The target was the transcriptional regulator WhiB: MFTEELRVRDPWKQYANCLGVDPDLFFPERGASTKEAKRVCGACVVRSECLEYALANGEKFGIWGGMSERERRRVRRERAEARREASESATA

The starting antibody Fv, numbered sequentially along each chain, was: VH: QVQLVQSGAEVQKPGASVKVSCKASGYSFSDYYINWVRQATGQGLEWMGWMRLDEDDAGYAQKFQGRVTLTRNTSISTAYMELTSLRSEDTAVYYCATPDLRRPESGAAFIYWGQGTLVTVSS VL: DIQLTQSPSSLSASVGDSVTITCRASQGSNKNLAWYQQRPGKVPEVLIYAISNLQSGVPSRFSGSGSGTDFTLTISSLQPEDVATYYCQKQYGASFTFGQGTRLEIK

Predicted complex (target, then binder):
Amino acid sequence: MFTEELRVRDPWKQYANCLGVDPDLFFPERGASTKEAKRVCGACVVRSECLEYALANGEKFGIWGGMSERERRRVRRERAEARREASESATA
Amino acid sequence: QVQLVQSGAEVQKPGASVKVSCKASGYSFSDYYINWVRQATGQGLEWMGWMRLDEDDAGYAQKFQGRVTLTRNTSISTAYMELTSLRSEDTAVYYCATPDLRRPESGAAFIYWGQGTLVTVSS
Amino acid sequence: DIQLTQSPSSLSASVGDSVTITCRASQGSNKNLAWYQQRPGKVPEVLIYAISNLQSGVPSRFSGSGSGTDFTLTISSLQPEDVATYYCQKQYGASFTFGQGTRLEIK
Repeated sequence: MFTEELRVRDPWKQYANCLGVDPDLFFPERGASTKEAKRVCGACVVRSECLEYALANGEKFGIWGGMSERERRRVRRERAEARREASESATA
Repeated sequence: QVQLVQSGAEVQKPGASVKVSCKASGYSFSDYYINWVRQATGQGLEWMGWMRLDEDDAGYAQKFQGRVTLTRNTSISTAYMELTSLRSEDTAVYYCATPDLRRPESGAAFIYWGQGTLVTVSS
Repeated sequence: DIQLTQSPSSLSASVGDSVTITCRASQGSNKNLAWYQQRPGKVPEVLIYAISNLQSGVPSRFSGSGSGTDFTLTISSLQPEDVATYYCQKQYGASFTFGQGTRLEIK
């Protein structure tokens, strides 16, 4: 049973604003508004932890840390570009 | 240390508006978001809404939706609460308060409080 | 927005007594429940965060417990300086809610 391992690894989850809120709010259908979900995340004390979790685990769907799937892809691209530029400057 | 310093007391007439400021000092403003709480004399605490200092993003209590507007000026680390169409029952002390986002285990508790701003609405 | 009901609205007790204040939320959610003390003429101060954790500098005679929708603040061995109004506060969704408060007096 892996339930305890999942909870132990991510203790920040117990402080998330989305707990007890309808989970479908955070998995809107294509074209639906994300505004309400993002507002819930806006007041979340673990918003940063949630975003980093989603980026690290490659979460493809839903609103995580106040960001949509598209916004998270952009963050990944920007970080990859910054790492490449830093590496090139260090070798120059 | 984090400090929240609010603007001074206000006297207003019914139907007017009031705007209270809350200047945050300490380190990074992305570590906090400002909540507004009011307390009429001899009464309890009422949460009004929150405003993030790092983003143009706010949330409002249902009771105050449409009458309160929360804004900020990030260059001076200041949040603002504007309440319109004032009535005598809006007479209260208005507080700003914030969780500490660097300590998420504090569970969104309001660790830091401003000194309060008395707003008096009288004819 | 959720409702948060405190009980009792006021109470009077003697030094050395143990008192309990309850807080009931209309819906269950996360662990983001806090207790605040407001002494007369002062700004509120956090006592307990995340249901049961004591804020630094708060005496150990204060304790918090609960889960789901039912939460309790206990003051063991009541002291004269504990005269205050006590509030619970719950975070839910994008919102915060305070209980209506419990006024504590010493006989």

All structures and outcomes described here were predicted by computation, not measured in experiments.

## Design 1

Light-chain Asn30 to Ser was paired with light-chain Asn32 to Gln. Asn30 had hydrogen-bonded to the target's Ala16 backbone and touched its Leu19, while Asn32 had rested against target Tyr15 and bonded to its backbone. Predicted affinity decreased, and the starting Fv remained the incumbent. Gln32 kept both Tyr15 contacts, but Ser30 lost the Ala16 bond and other contacts shifted, so neither substitution could be singled out.

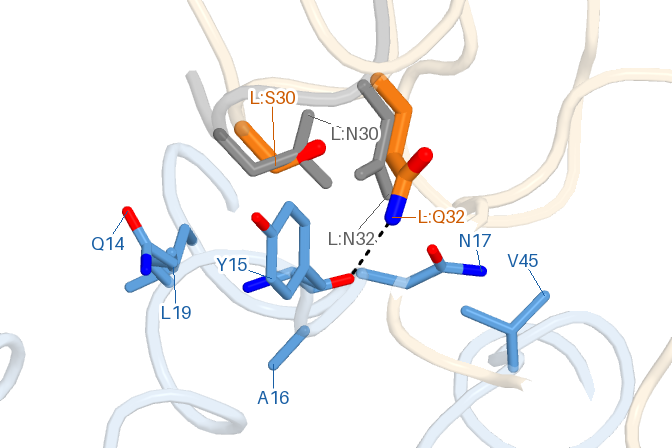
Light-chain Asn30 to Ser and Asn32 to Gln near target Tyr15, Ala16 and Leu19, with old side chains gray, new ones orange and target residues blue. The close-ups each come from a single predicted structure, whose polar contacts are dashed; the description keeps to bonds found in a majority of the models.

## Design 2

Heavy-chain Gly107 to His altered a CDR-H3 residue that had only grazed target Tyr15. Given this substitution, the Fv was expected to bind far worse. No reliable pose emerged, so contacts could not explain why. The loop may need glycine's small size or backbone flexibility.

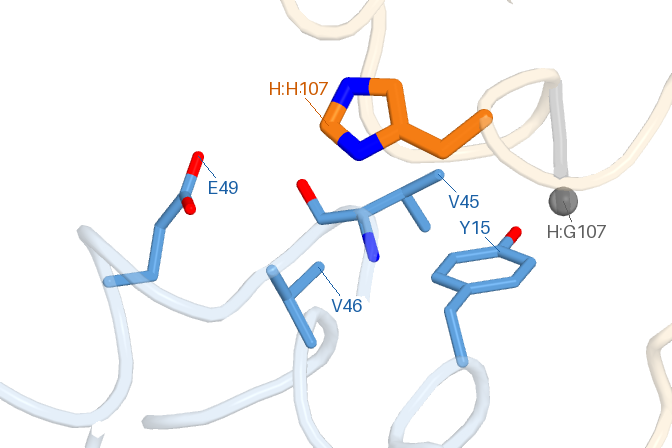
Heavy-chain Gly107 to His, overlaid on the earlier pose near target Tyr15, Val45, Val46 and Glu49.

## Design 3

Heavy-chain Asp57 to Glu lengthened an acidic CDR-H2 side chain that had brushed target Lys38 and Gly42. Modelled engagement of the target waned sharply. The complex could not be placed with confidence, leaving the cause unclear, but the nearby lysine evidently did not make a longer acid useful.

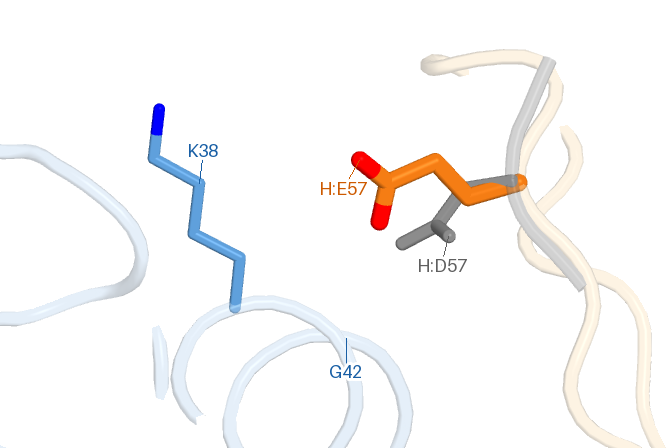
Heavy-chain Asp57 to Glu, overlaid on the earlier pose beside target Lys38 and Gly42.

## Design 4

Heavy-chain Asp57 to Phe came with light-chain Gln91 to Thr. Asp57 had made little contact, whereas Gln91, in CDR-L3, had touched and hydrogen-bonded to target Asn17. The computed verdict was beneficial, and both substitutions entered the incumbent. Phe57 lay against Lys38, Arg39 and Gly42 of a target helix, and Thr91 kept the Asn17 bond. The ring plausibly suited the flat surface at glycine and the aliphatic stems of the basic residues, although its contribution was not isolated.

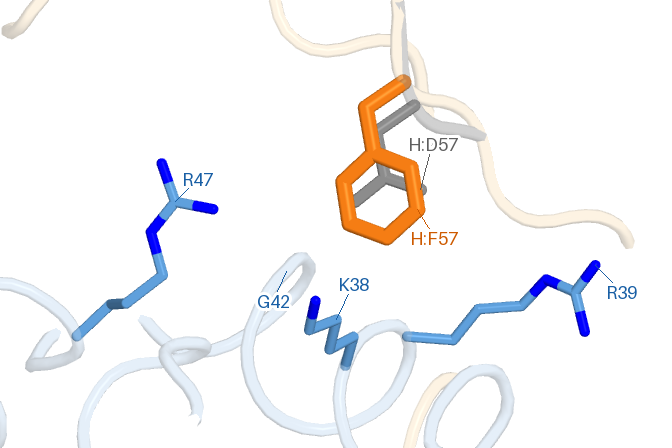
Heavy-chain Asp57 to Phe beside target Lys38, Arg39 and Gly42.

## Design 5

Light-chain Asn32 to Trp replaced the CDR-L1 amide that had touched target Tyr15 and bonded to its backbone. Predicted affinity was roughly maintained, and the incumbent stayed. Trp32 met Tyr15 without the hydrogen bond, and light-chain Asn30 lost its contacts with target Ala16 and Leu19. New packing elsewhere, including heavy-chain Pro104 against Tyr15, may have compensated.

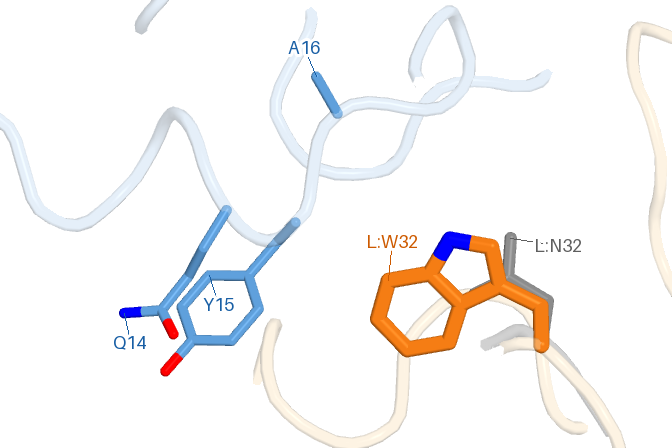
Light-chain Asn32 to Trp near target Gln14, Tyr15 and Ala16, with the old binder overlaid on the new pose.

## Design 6

Light-chain Phe96 to Trp enlarged a CDR-L3 ring that had scarcely reached target Ala43. With this substitution, the Fv was predicted to bind better, and it became the incumbent. Trp96 settled against Ala43, suggesting that the larger ring filled space beside the small methyl group. The gain came despite the loss of a salt bridge between heavy-chain Asp54 and target Arg47.

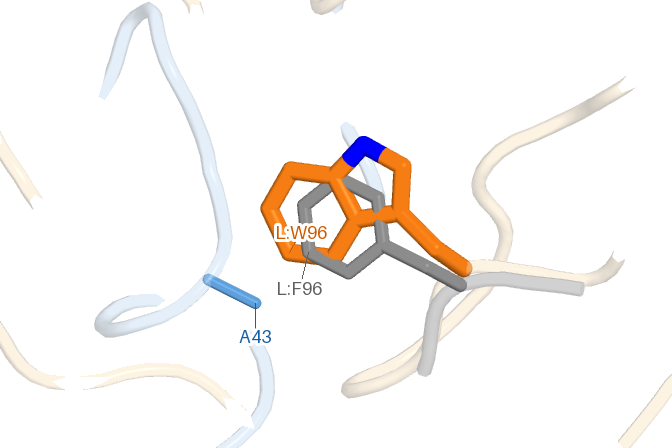
Light-chain Phe96 to Trp beside target Ala43.

## Design 7

Heavy-chain Tyr33 to Leu was combined with light-chain Tyr92 to Phe. Tyr33 had contacted target Ala43 and Val45, and Tyr92 target Gly20 and Val21, with hydrogen bonds to the Ala43 and Gly20 backbones respectively. Modelled engagement intensified, and both substitutions were carried forward. Both bonds disappeared, but Leu33 still touched Ala43 and Phe92 still covered Gly20 and Val21. Nonpolar packing apparently sufficed, perhaps because the hydroxyls had not repaid the cost of shedding water. Either substitution could have driven the gain.

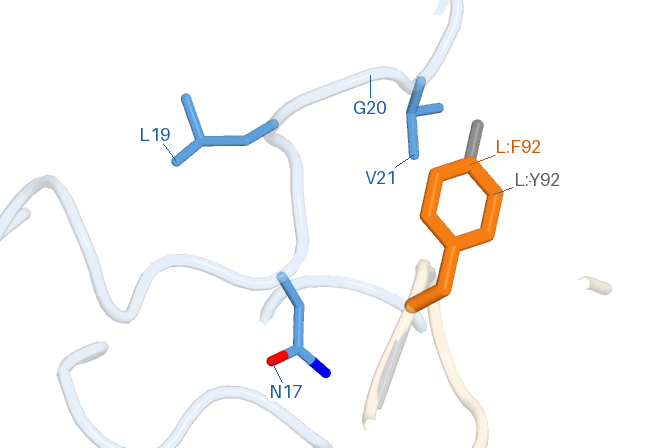
Light-chain Tyr92 to Phe beside target Gly20 and Val21.

## Design 8

Heavy-chain Phe29 to Ser, at a position without stable target contact, accompanied light-chain Asn32 to Ser, which shortened a partner of target Tyr15. The pair was computed to be essentially inconsequential and was not kept. Ser32 hardly reached Tyr15, and light-chain Thr91 lost its bond to target Asn17. Light-chain Asn30, however, took over the packing and backbone bond at Tyr15, which may have offset those losses.

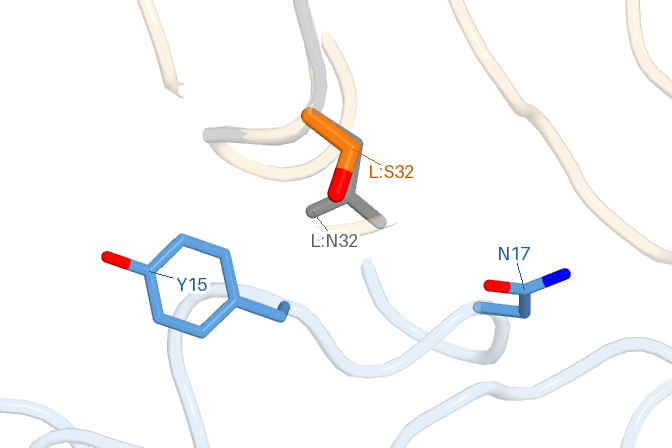
Light-chain Asn32 to Ser near target Tyr15 and Asn17.

## Design 9

Heavy-chain Arg52 to Ser removed a CDR-H2 side chain that had hydrogen-bonded to the target backbone at Gly42 and Cys44 and leaned on target Arg47 despite their like charges. Predicted affinity decreased relative to the incumbent. Ser52 made no lasting contact, and heavy-chain Phe57 slipped off Gly42. Arginine's reach and backbone bonds probably outweighed any repulsion.

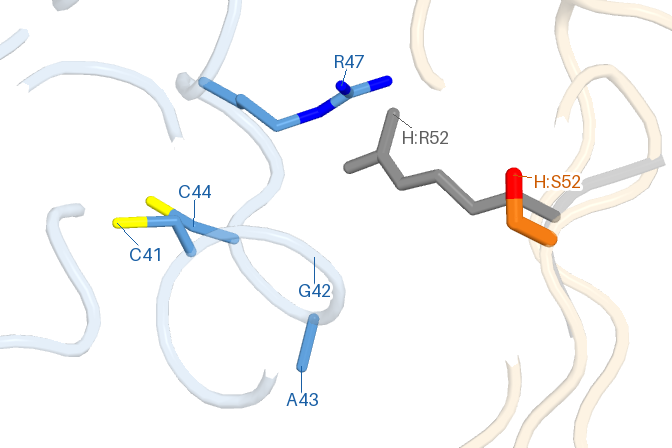
Heavy-chain Arg52 to Ser near target Gly42, Cys44 and Arg47.

## Design 10

Heavy-chain Pro104 to Gly removed a CDR-H3 ring that had rested on target Val46. The Fv was expected to bind much as before, so the incumbent stood. Gly104 only skimmed target Val45, Val46 and Glu49, while heavy-chain Glu105 gained contact with target Trp12, and light-chain Asn30 and Ala50 with target Tyr15. The proline's packing thus seemed minor or replaceable.

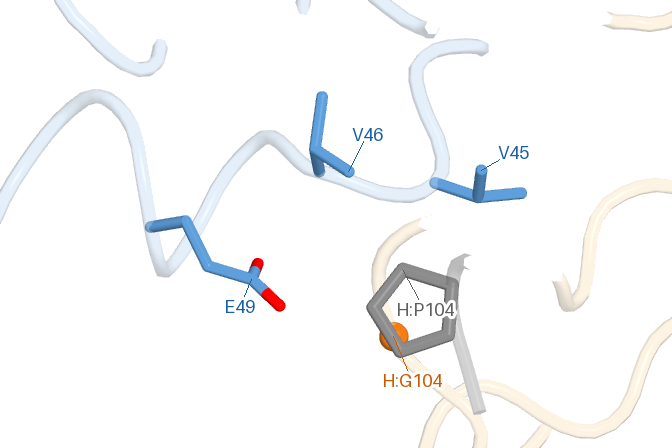
Heavy-chain Pro104 to Gly near target Val45, Val46 and Glu49.

## Design 11

Heavy-chain Arg52 to Ser was joined by light-chain Thr91 to Leu. Arg52 had bonded to the target's Gly42 and Cys44 backbones, and Thr91 to its Asn17. Predicted engagement waned steeply. Ser52 again lacked a steady partner, Leu91 touched target Asn17 and Ala43 without a hydrogen bond, and heavy-chain Trp50 and Phe57 each lost a helix contact. Because Ser52 alone had cost less, leucine likely added to the damage, perhaps by pressing nonpolar bulk against the Asn17 amide.

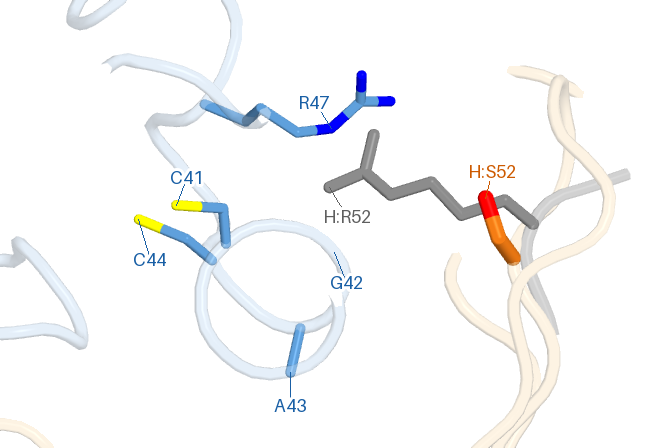
Heavy-chain Arg52 to Ser with target Gly42, Ala43, Cys44 and Arg47.

## Design 12

Light-chain Lys31 to Phe was paired with light-chain Trp96 to Ile. Lys31 had lain against target Gln14 and Tyr15, with a backbone-to-backbone bond to Gln14, and Trp96 had covered target Ala43. The computed verdict was detrimental. Phe31 preserved the lysine's contacts and also reached target Arg7, whereas Ile96 lost steady contact altogether. Uncovering Ala43 was the likelier cause, in line with design 6, though the two substitutions were not separated.

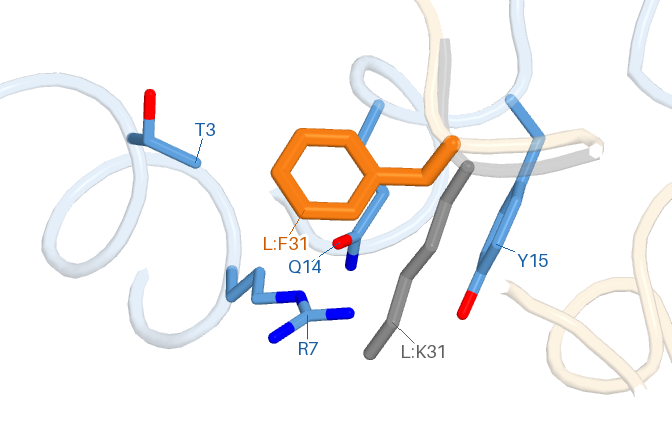
Light-chain Lys31 to Phe near target Arg7, Gln14 and Tyr15.

## Design 13

Heavy-chain Arg52 to Asp came with heavy-chain Glu55 to Asp. Arg52 had held the target backbone at Gly42 and Cys44, and Glu55 had formed a salt bridge with target Arg47. Predicted affinity fell below the incumbent's. Asp52 now paired with Arg47, but the shorter Asp55 had no stable contact. The salt bridge had merely moved, which probably left the lost backbone bonds uncompensated.

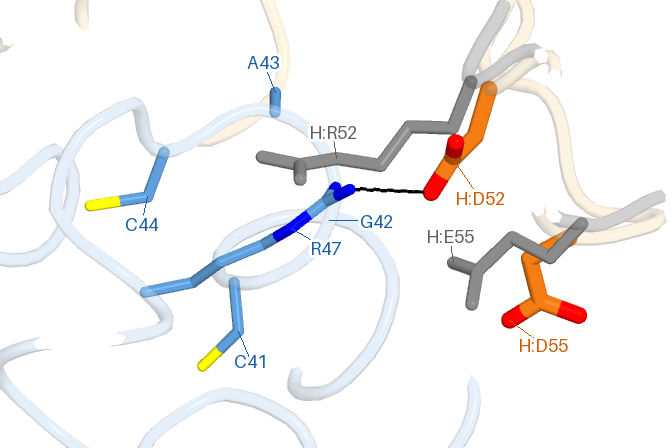
Heavy-chain Arg52 to Asp and Glu55 to Asp near target Gly42, Cys44 and Arg47.

## Design 14

Heavy-chain Tyr32 to Phe removed a hydroxyl from a CDR-H1 residue with no persistent target contact. The Fv was predicted to bind about equally well, and the substitution was not retained. Phe32 likewise stayed out of the interface, which presumably explained the indifference.

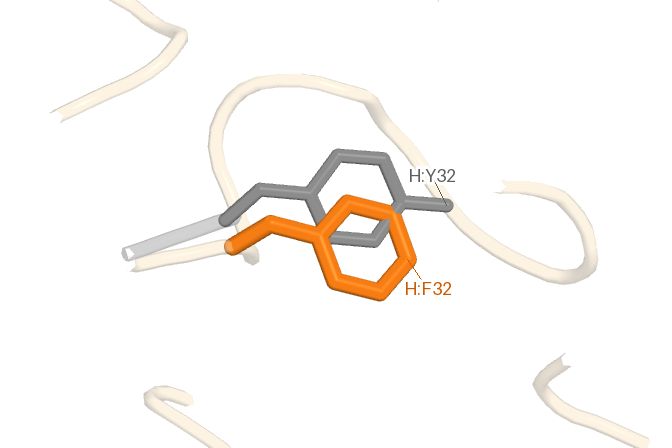
Heavy-chain Tyr32 to Phe, with no target residue near enough to draw.

## Design 15

Heavy-chain Arg52 to Gln was combined with light-chain Phe92 to Leu. Arg52 had bonded to the target's Gly42 and Cys44 backbones, and Phe92 had spanned its Gly20 and Val21. Modelled engagement waned. Gln52 touched Gly42 and kept that bond but not the one to Cys44, while Leu92 reached only Val21. Each did only part of its predecessor's job, so either could have contributed.

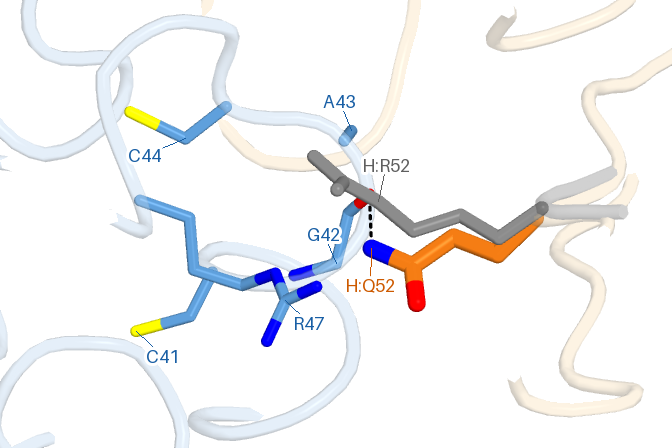
Heavy-chain Arg52 to Gln near target Gly42, Cys44 and Arg47.

## The resulting Fv and what WhiB favored

Design 7 was the best overall and was predicted to bind far better than the starting Fv. It carried heavy-chain Tyr33 to Leu and Asp57 to Phe, with light-chain Gln91 to Thr, Tyr92 to Phe and Phe96 to Trp.

Its sequence was: VH: QVQLVQSGAEVQKPGASVKVSCKASGYSFSDYLINWVRQATGQGLEWMGWMRLDEDFAGYAQKFQGRVTLTRNTSISTAYMELTSLRSEDTAVYYCATPDLRRPESGAAFIYWGQGTLVTVSS VL: DIQLTQSPSSLSASVGDSVTITCRASQGSNKNLAWYQQRPGKVPEVLIYAISNLQSGVPSRFSGSGSGTDFTLTISSLQPEDVATYYCQKTFGASWTFGQGTRLEIK

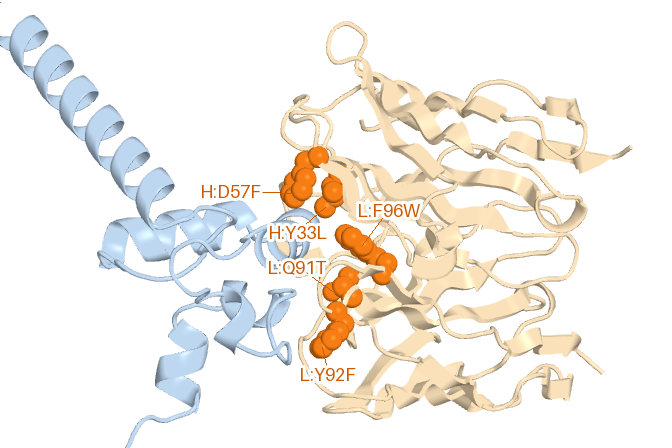
The whole final complex, with the target pale blue, the binder pale orange and side chains that differ from the start as orange spheres.

The predictions favored nonpolar coverage of the target helix from Lys38 to Ala43, using aromatic rings at heavy-chain 50 and 57, leucine at heavy-chain 33 and tryptophan at light-chain 96. Only the last was shown to help on its own. Beside that helix, they favored a long hydrogen-bond donor, heavy-chain Arg52, for the target's Gly42 and Cys44 backbones, and an acid long enough to reach target Arg47, heavy-chain Glu55.

On the target loop from Asn17 to Val21, the preferred designs placed a small polar residue at light-chain 91 and an aromatic ring at light-chain 92. Light-chain residues 30 to 32 held target Gln14 to Ala16. Heavy-chain Pro99, Leu101 and Ala108 surrounded target Val45, although these three were never varied. Light-chain 32 and heavy-chain 29, 32 and 104 tolerated some substitution without gain.

The predictions argued against replacing heavy-chain Arg52, even though doing so relieved a like-charge pairing, and against histidine at heavy-chain 107 or glutamate at heavy-chain 57. On the less direct evidence of paired substitutions, they also disfavored leucine at light-chain 91 and a smaller side chain at light-chain 96.